# Substitutions in a helical minibinder against GrpE

The starting design was a 64-residue minibinder whose two helices lay against a largely helical surface of its target, protein GrpE from unclassified candidate division Zixibacteria.

Target sequence: MYCSGIKVAKKLHPAAELAALKTGQEKTPAVAELEDRYLRLAAEFDNYKKRTARQYAEVVKNANEELIQDILGVIDDFDRAMQSVTPADAQGQPALDTFLSGMKMIYDKLMGVLKGRGVIQFEAMGQPFDPQFHDAVMQLPSEADEGTVIGVISPGYMLNDKVIRHAKVIVASSKQEK

Starting binder sequence: SDLLDDLEAAFEDLREYMEEPEAGPSGDGDEGRALDRLPRAFAEAFRALVRALRRARRAERRRR

Here is the predicted structure of the unmutated complex.
């Protein structure tokens, strides 16, 4: 004897119920209403599935943002390290020069992987300052128009269509007339 | 994830390069051991990369 008093609902499967109605007779108002209700529910469920799939796809596209943020810091460290070793420092040391060339290739591969996943380093030099993309950390007098980016301290990045790191920039300040 | 796998693959090439200790520290090994001359900044960047990747892999395992 089962411990559960499960009632077996003898209701037809929705598709079987609709098929039975179609083979029966001319549609009555009640039959038409039931059929319409079924079709509406099916459409609503299909719309829900499409919406959920789109939401999931967006979450997946941006799910890597936290990892990418960590890696951007590492990319900065690679940049700084490569800039600290000049060709003159490597001159006369073929093994070091070969090593630096290999490191450059691996660095480019890392950047390529990020680019393939929607990470873009955007160009800031020479652009008008835009607070959606840039953090101005310094202003210097310059012949460039006021508010023009005249220096980039650290690059900015986008993931897909979202800015995930602002470029840190130096902007031109106006010159005063005498 | 596919991004983490790709990053780890790129790092594996780099790790192989760093893990090739061969000749002793004698002075005539300049050509045989490029990593002995690795700037401290590069070493720090490599450690930061390794730590970031390990952290991401652990977090991925915890997400079910």
């Amino acid at each position: 004897m089962y411990c559960s008093g499960i009632k077996v609902a003898k209701k037809l499967h929705p598709a079987a119920e609709l098929a039975a109605l179609k083979t029966g007779q001319e549609k009555t108002p009640a039959v038409a209403e039931l059929e319409d209700r079924y079709l509406r529910l099916a459409a609503e469920f299909d719309n829900y599935k499409k919406r959920t799939a789109r939401q999931y796809a967006e979450v997946v596209k941006n799910a890597n943002e936290e990892l990418i943020q960590d890696i951007l810091g590492v990319i900065d460290d690679f940049d700084r390290a490569m800039q600290s070793v000049t060709p003159a420092d490597a001159q006369g040391q073929p093994a070091l020069d070969t090593f630096l060339s290999g490191m450059k290739m691996i660095y480019d591969k890392l950047m390529g992987v990020l680019k393939g996943r929607g990470v873009i380093q955007f160009e800031a030099m020479g652009q008008p300052f835009d607070p959606q993309f840039h953090d101005a950390v310094m202003q210097l007098p310059s012949e460039a128009d006021e508010g023009t980016v005249i220096g980039v301290i650290s690059p900015g990045y986008m993931l897909n269509d979202k800015v995930i790191r602002h470029a840190k920039v130096i902007v031109a300040s106006s010159k005063q007339e005498k | 994830s596919d991004l983490l796998d790709d990053l780890e693959a790129a790092f594996e090439d780099l790790r192989e390069y760093m893990e090739e200790p061969e000749a002793g520290p004698s002075g005539d090994g300049d050509e045989g051991r490029a990593l002995d001359r690795l700037p401290r900044a590069f070493a720090e960047a490599f450690r930061a990369l390794v730590r970031a990747l390990r952290r991401a892999r652990r977090a991925e395992r915890r997400r079910r």

On the binder's first helix, Leu3, Leu7 and Leu14 covered hydrophobic target residues including Leu67, Ile71 and Ile106, while Asp6 and Asp13 formed salt bridges with target Arg117 and Lys109. The second helix placed Phe42 and Ala45 around target Phe78 and paired Arg55 with target Asp70.

All structures, and all verdicts on whether a substitution helped binding, came from computation rather than measurement. Each round began from the parent sequence, meaning the best design up to that point.

## Round 1: L3Q and F42L

Together, L3Q and F42L ranked far worse than the starting design. Binder Leu3 had rested against target Asn64, Leu67, Ile68 and Arg117, and binder Phe42 against target Phe78, Ala81, Met82 and Met103. The variant could not be placed reliably on the target. Added polarity at one site or lost bulk at the other could have been responsible, and neither substitution was kept.

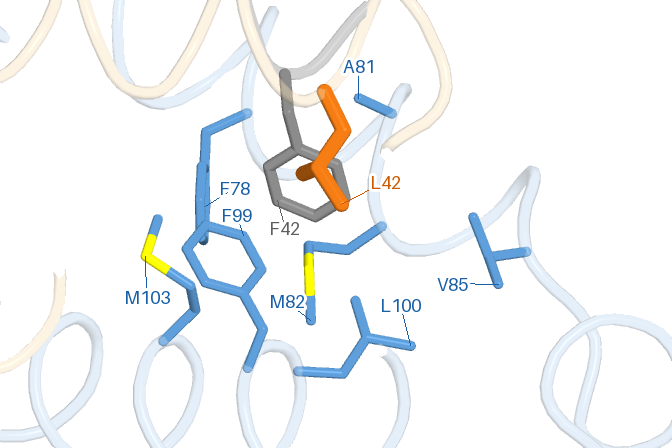
F42L near target Phe78, Ala81, Met82 and Met103, with the old side chain in gray, the new one in orange and target residues in blue. Dashes in these pictures mark polar contacts in a single prediction; the text counts only contacts that most of the models share.

## Round 2: L3R

L3R alone was computed to be strongly unfavorable. Again no dependable binding arrangement emerged. Arginine is long and charged, and probably could not replace leucine against target Leu67 and Ile68, especially beside the positive target Arg117.

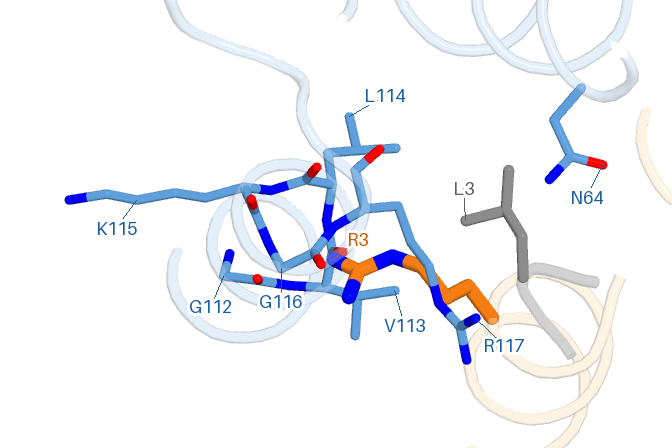
L3R laid onto the earlier design's pose, near target Asn64, Val113 and Arg117.

## Round 3: A45P

With A45P, in the second helix, the modelled interface improved. Proline touched target Asp77 and Phe78, just as alanine had, so no new partner explained the gain. Although proline usually strains a helix, its compact, nonpolar ring may have fitted this spot more closely. A45P entered the parent sequence.

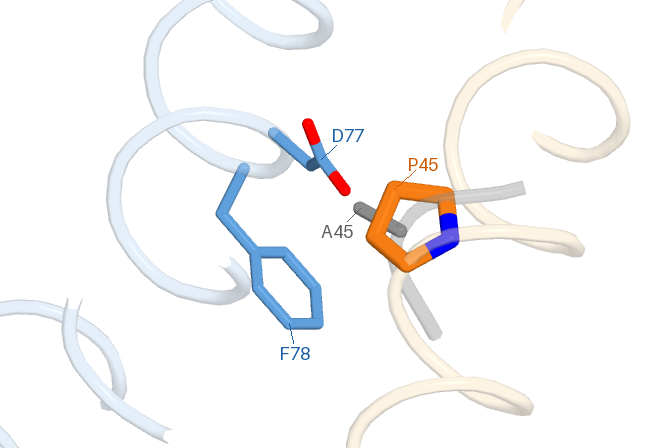
A45P beside target Asp77 and Phe78.

## Round 4: A41E

The A41E variant was predicted to bind worse and was dropped. At this second-helix position, both alanine and glutamate only grazed target Ala81 and Ser84. The contacts left the loss unexplained, though a charge bordering a hydrophobic patch may have been costly.

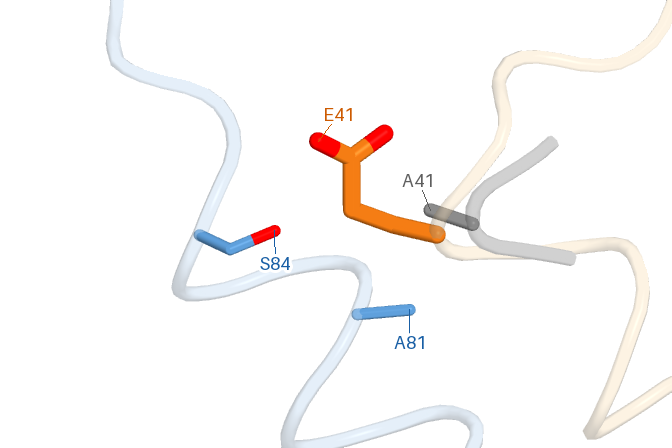
A41E with target Ala81 and Ser84.

## Round 5: P45N

P45N ranked far worse than the parent sequence. Proline had sat against target Asp77 and Phe78, whereas the asparagine variant had no trustworthy placement. Since alanine and proline were both accommodated, the likely problem was a polar amide in a site suited to small, nonpolar groups.

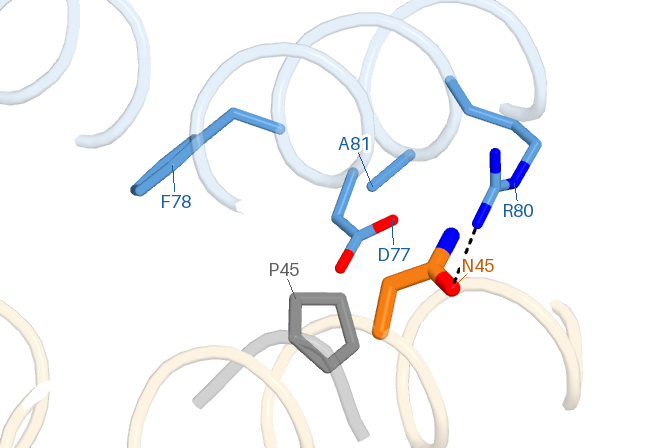
P45N near target Asp77, Phe78, Arg80 and Ala81.

## Round 6: L7M

The modelled interface deteriorated with L7M, in the first helix. Leucine had reached target Leu67, Ile71 and Val113, and methionine kept only the latter two. Branched leucine apparently filled this space better than a flexible, unbranched chain. A new contact between binder Leu38 and target Leu96 did not compensate, so leucine stayed.

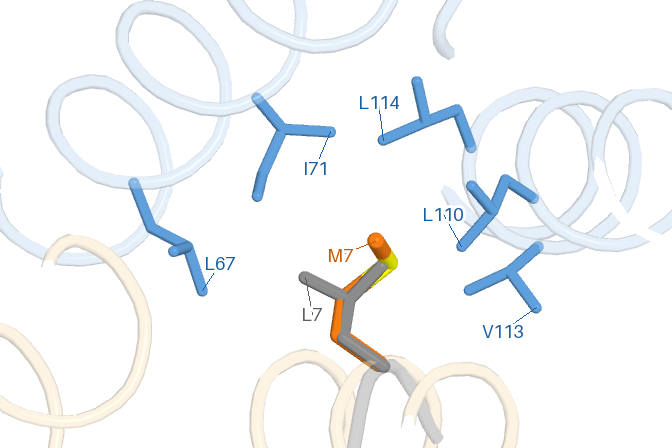
L7M among target Leu67, Ile71, Leu110 and Val113.

## Round 7: R63Q

R63Q, near the binder's C-terminus, was computed to be unfavorable. Glutamine preserved arginine's contact with target Val59, and binder Leu38 again picked up target Leu96, so the contacts offered no clear reason. The parent sequence retained arginine.

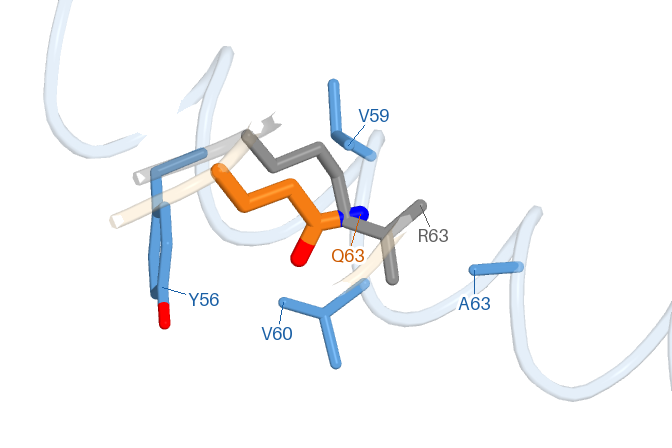
R63Q alongside target Tyr56, Val59, Val60 and Ala63.

## Round 8: L14F

Making L14F in the first helix gave a design predicted to bind better. Leucine had contacted target Phe78, Met103 and Ile106, while phenylalanine lay across target Gly102, Met105 and Ile106. Glycine leaves an open spot on a helix surface, which plausibly suited a broad, flat ring.

Elsewhere, binder Asp13, Tyr17 and Phe46 gained packing against target Lys109, Ser101 and Phe78, respectively, while binder Phe42 lost target Met82. The benefit may therefore have included a wider adjustment of the fit. L14F was carried forward with A45P.

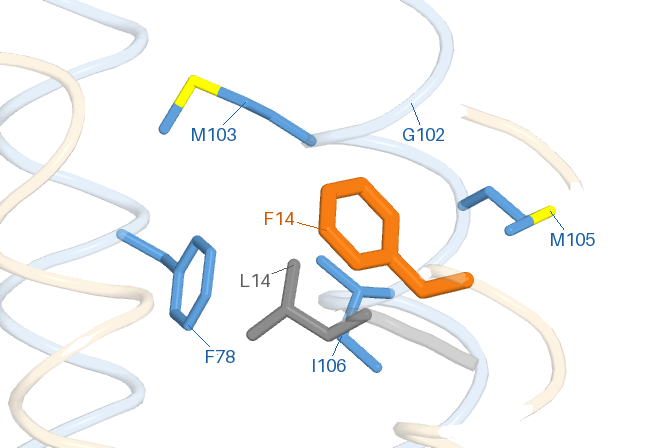
L14F with target Phe78, Gly102, Met103, Met105 and Ile106.

## Round 9: F14I and R55D

The combination of F14I and R55D ranked worse and was discarded. Binder Ile14 touched target Ile106 and Leu110 but gave up Gly102 and Met105. Binder Asp55 had no stable partner, where arginine had formed a salt bridge with target Asp70.

Binder Phe42 gained target Phe78 and Met82, but binder Tyr17 lost target Ser101 and Met105, and binder Met18 lost target Phe99. The missing ring, the missing charge pair or both could have accounted for the result.

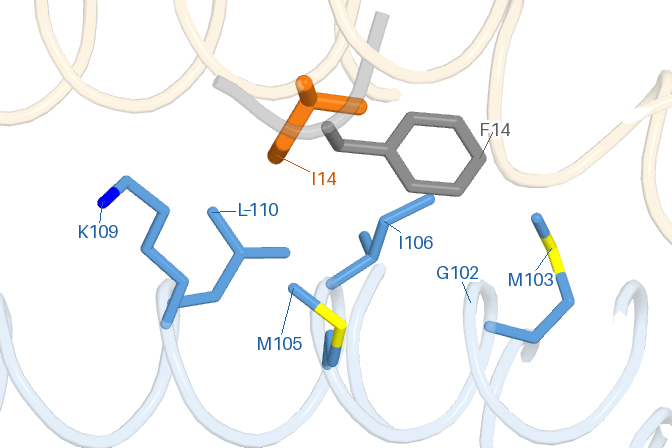
F14I near target Gly102, Met105, Ile106 and Leu110.

## Round 10: D13E

D13E was computed to be roughly neutral. From the first helix, either acid lay against target Lys109 and formed a salt bridge with it, suggesting that the flexible lysine could accommodate both lengths. The parent sequence kept aspartate.

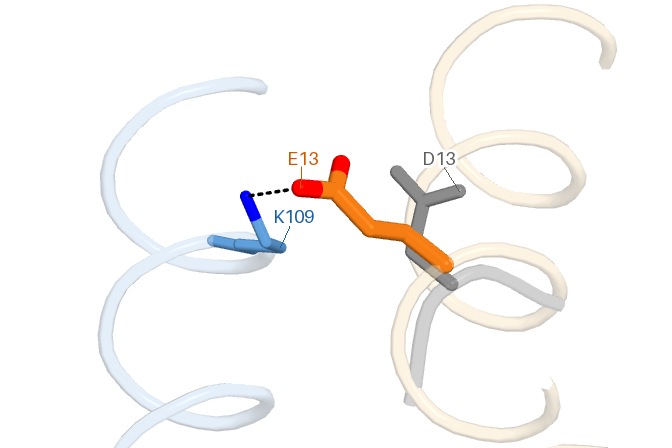
D13E opposite target Lys109.

## Round 11: L53I

L53I, in the second helix, was predicted to weaken binding and was not adopted. Leucine had brushed target Ile71, whereas isoleucine made no consistent target contact. Binder Tyr17 also lost target Ser101, although binder Leu38 gained target Leu96. Isoleucine branches next to the backbone, which may have disturbed packing between the binder's helices.

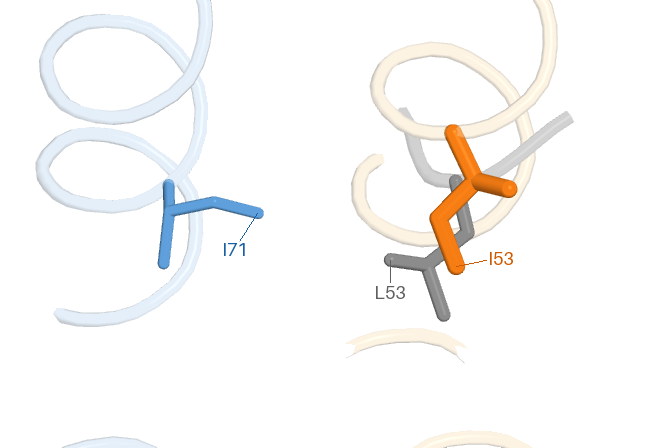
L53I next to target Ile71.

## Round 12: E22N and P45N

Pairing E22N with P45N was computed to be highly unfavorable. Binder Glu22, in a loop, had made only glancing contact with target Thr98, while binder Pro45 had rested on target Asp77 and Phe78. No reliable complex emerged for the variant. P45N alone had behaved similarly in round 5, making it the likelier cause, but the effect of E22N remained unknown.

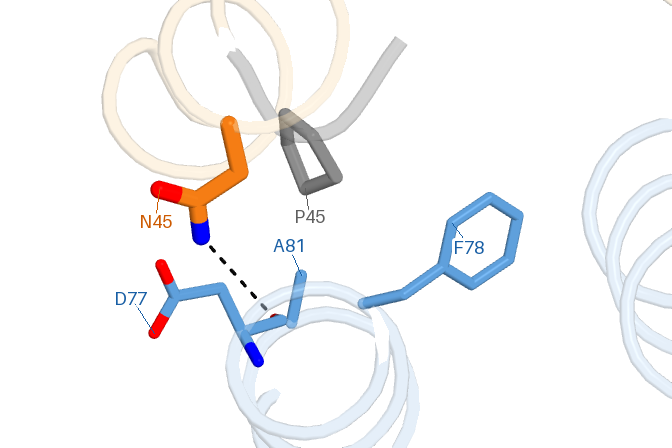
P45N with target Asp77, Phe78 and Ala81.

## Round 13: R63K

R63K ranked worse than the parent sequence. Binder Arg63 by now only skimmed target Ala63, and lysine settled against target Val59, so the contacts did not account for the decline. Evidently a positive charge alone could not stand in for arginine, which was retained.

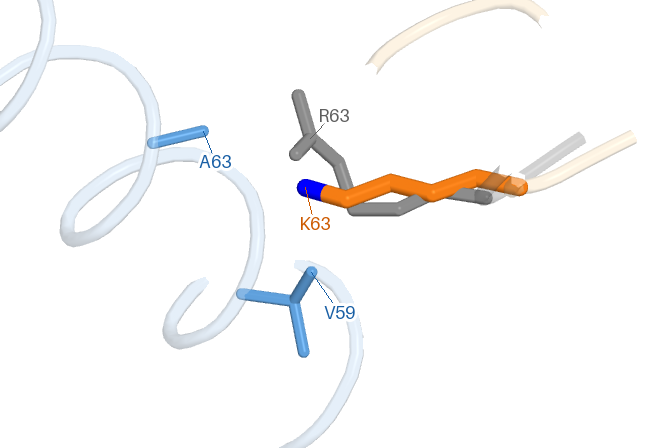
R63K near target Val59 and Ala63.

## Round 14: L53R

The L53R variant was predicted to bind far worse. Leucine had only a marginal contact with target Ile71, yet with arginine the binder's position became uncertain. Taken with L53I, this suggested that leucine's shape and hydrophobicity both mattered, perhaps in supporting the binder's own fold.

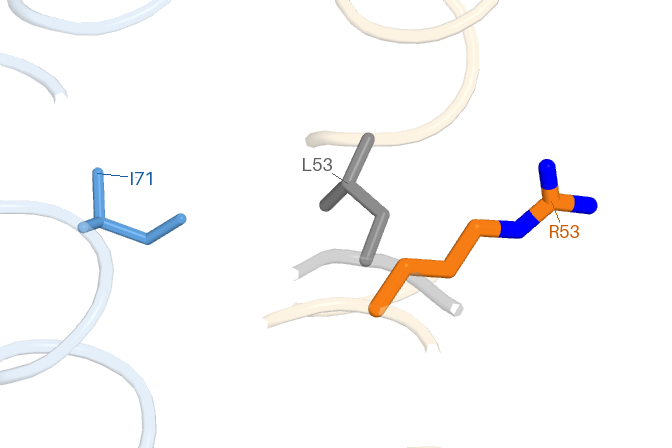
L53R beside target Ile71.

## Round 15: A10V and F42Y

When A10V and F42Y were made together, the modelled interface improved. Binder Val10 reached target Leu110 as well as Lys109, alanine's only partner in the parent sequence. Binder Phe42 had contacted target Ala81, Val85 and Phe99; tyrosine gave up Val85 and added target Phe78, Met82 and Met103.

Binder Phe14 traded target Gly102 and Met105 for Phe78 and Met103, so its ring was not tied to the glycine site. Binder Tyr17 gained target Met103, and binder Asp13 lost its packing against target Lys109 but kept the salt bridge. Fuller coverage of the hydrophobic surface probably helped, although neither substitution could be credited separately. Both were kept.

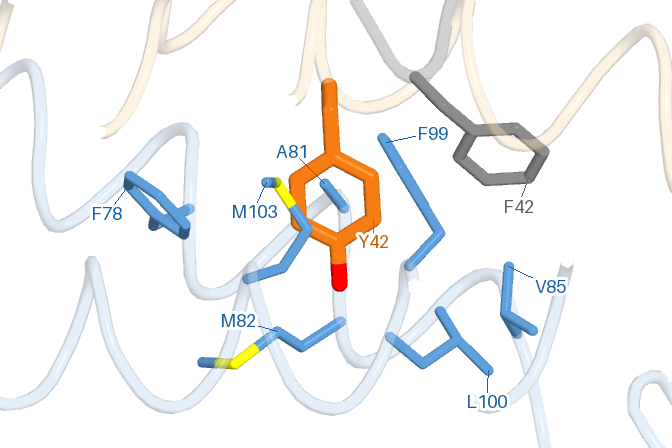
F42Y among target Phe78, Ala81, Met82, Phe99 and Met103.

## The resulting design and what the predictions favor

The best design came from round 15. It carried A10V, L14F, F42Y and A45P, ranked far better than the start and had a confidently predicted interface.

Final binder sequence: SDLLDDLEAVFEDFREYMEEPEAGPSGDGDEGRALDRLPRAYAEPFRALVRALRRARRAERRRR

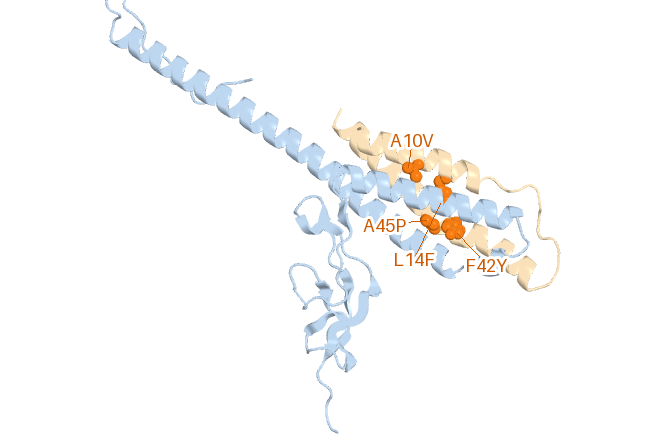
The whole final complex, with the target in pale blue, the binder in pale orange and the side chains that differ from the start as orange spheres.

The predictions favor a broad hydrophobic face spanning both binder helices. At one end, leucines at binder positions 3 and 7 cover target Leu67, Ile68, Ile71 and Val113. Farther along, aromatic side chains at binder positions 14, 17 and 42 cover the patch around target Phe78, Met103 and Ile106, with binder Tyr42 and Val10 supported only as a pair. Binder position 45 suits a compact, nonpolar residue, proline ranking best of those tried. Binder Leu53 and Arg63 are preferred despite their limited contacts.

Around this face, binder Asp6, Asp13 and Arg55 complement target Arg117, Lys109 and Asp70, and either acid serves at position 13. The predictions disfavor arginine at binder position 3 or 53, glutamate at 41 and asparagine at 45. Even conservative substitutions such as L7M, L53I and R63K are expected to weaken binding.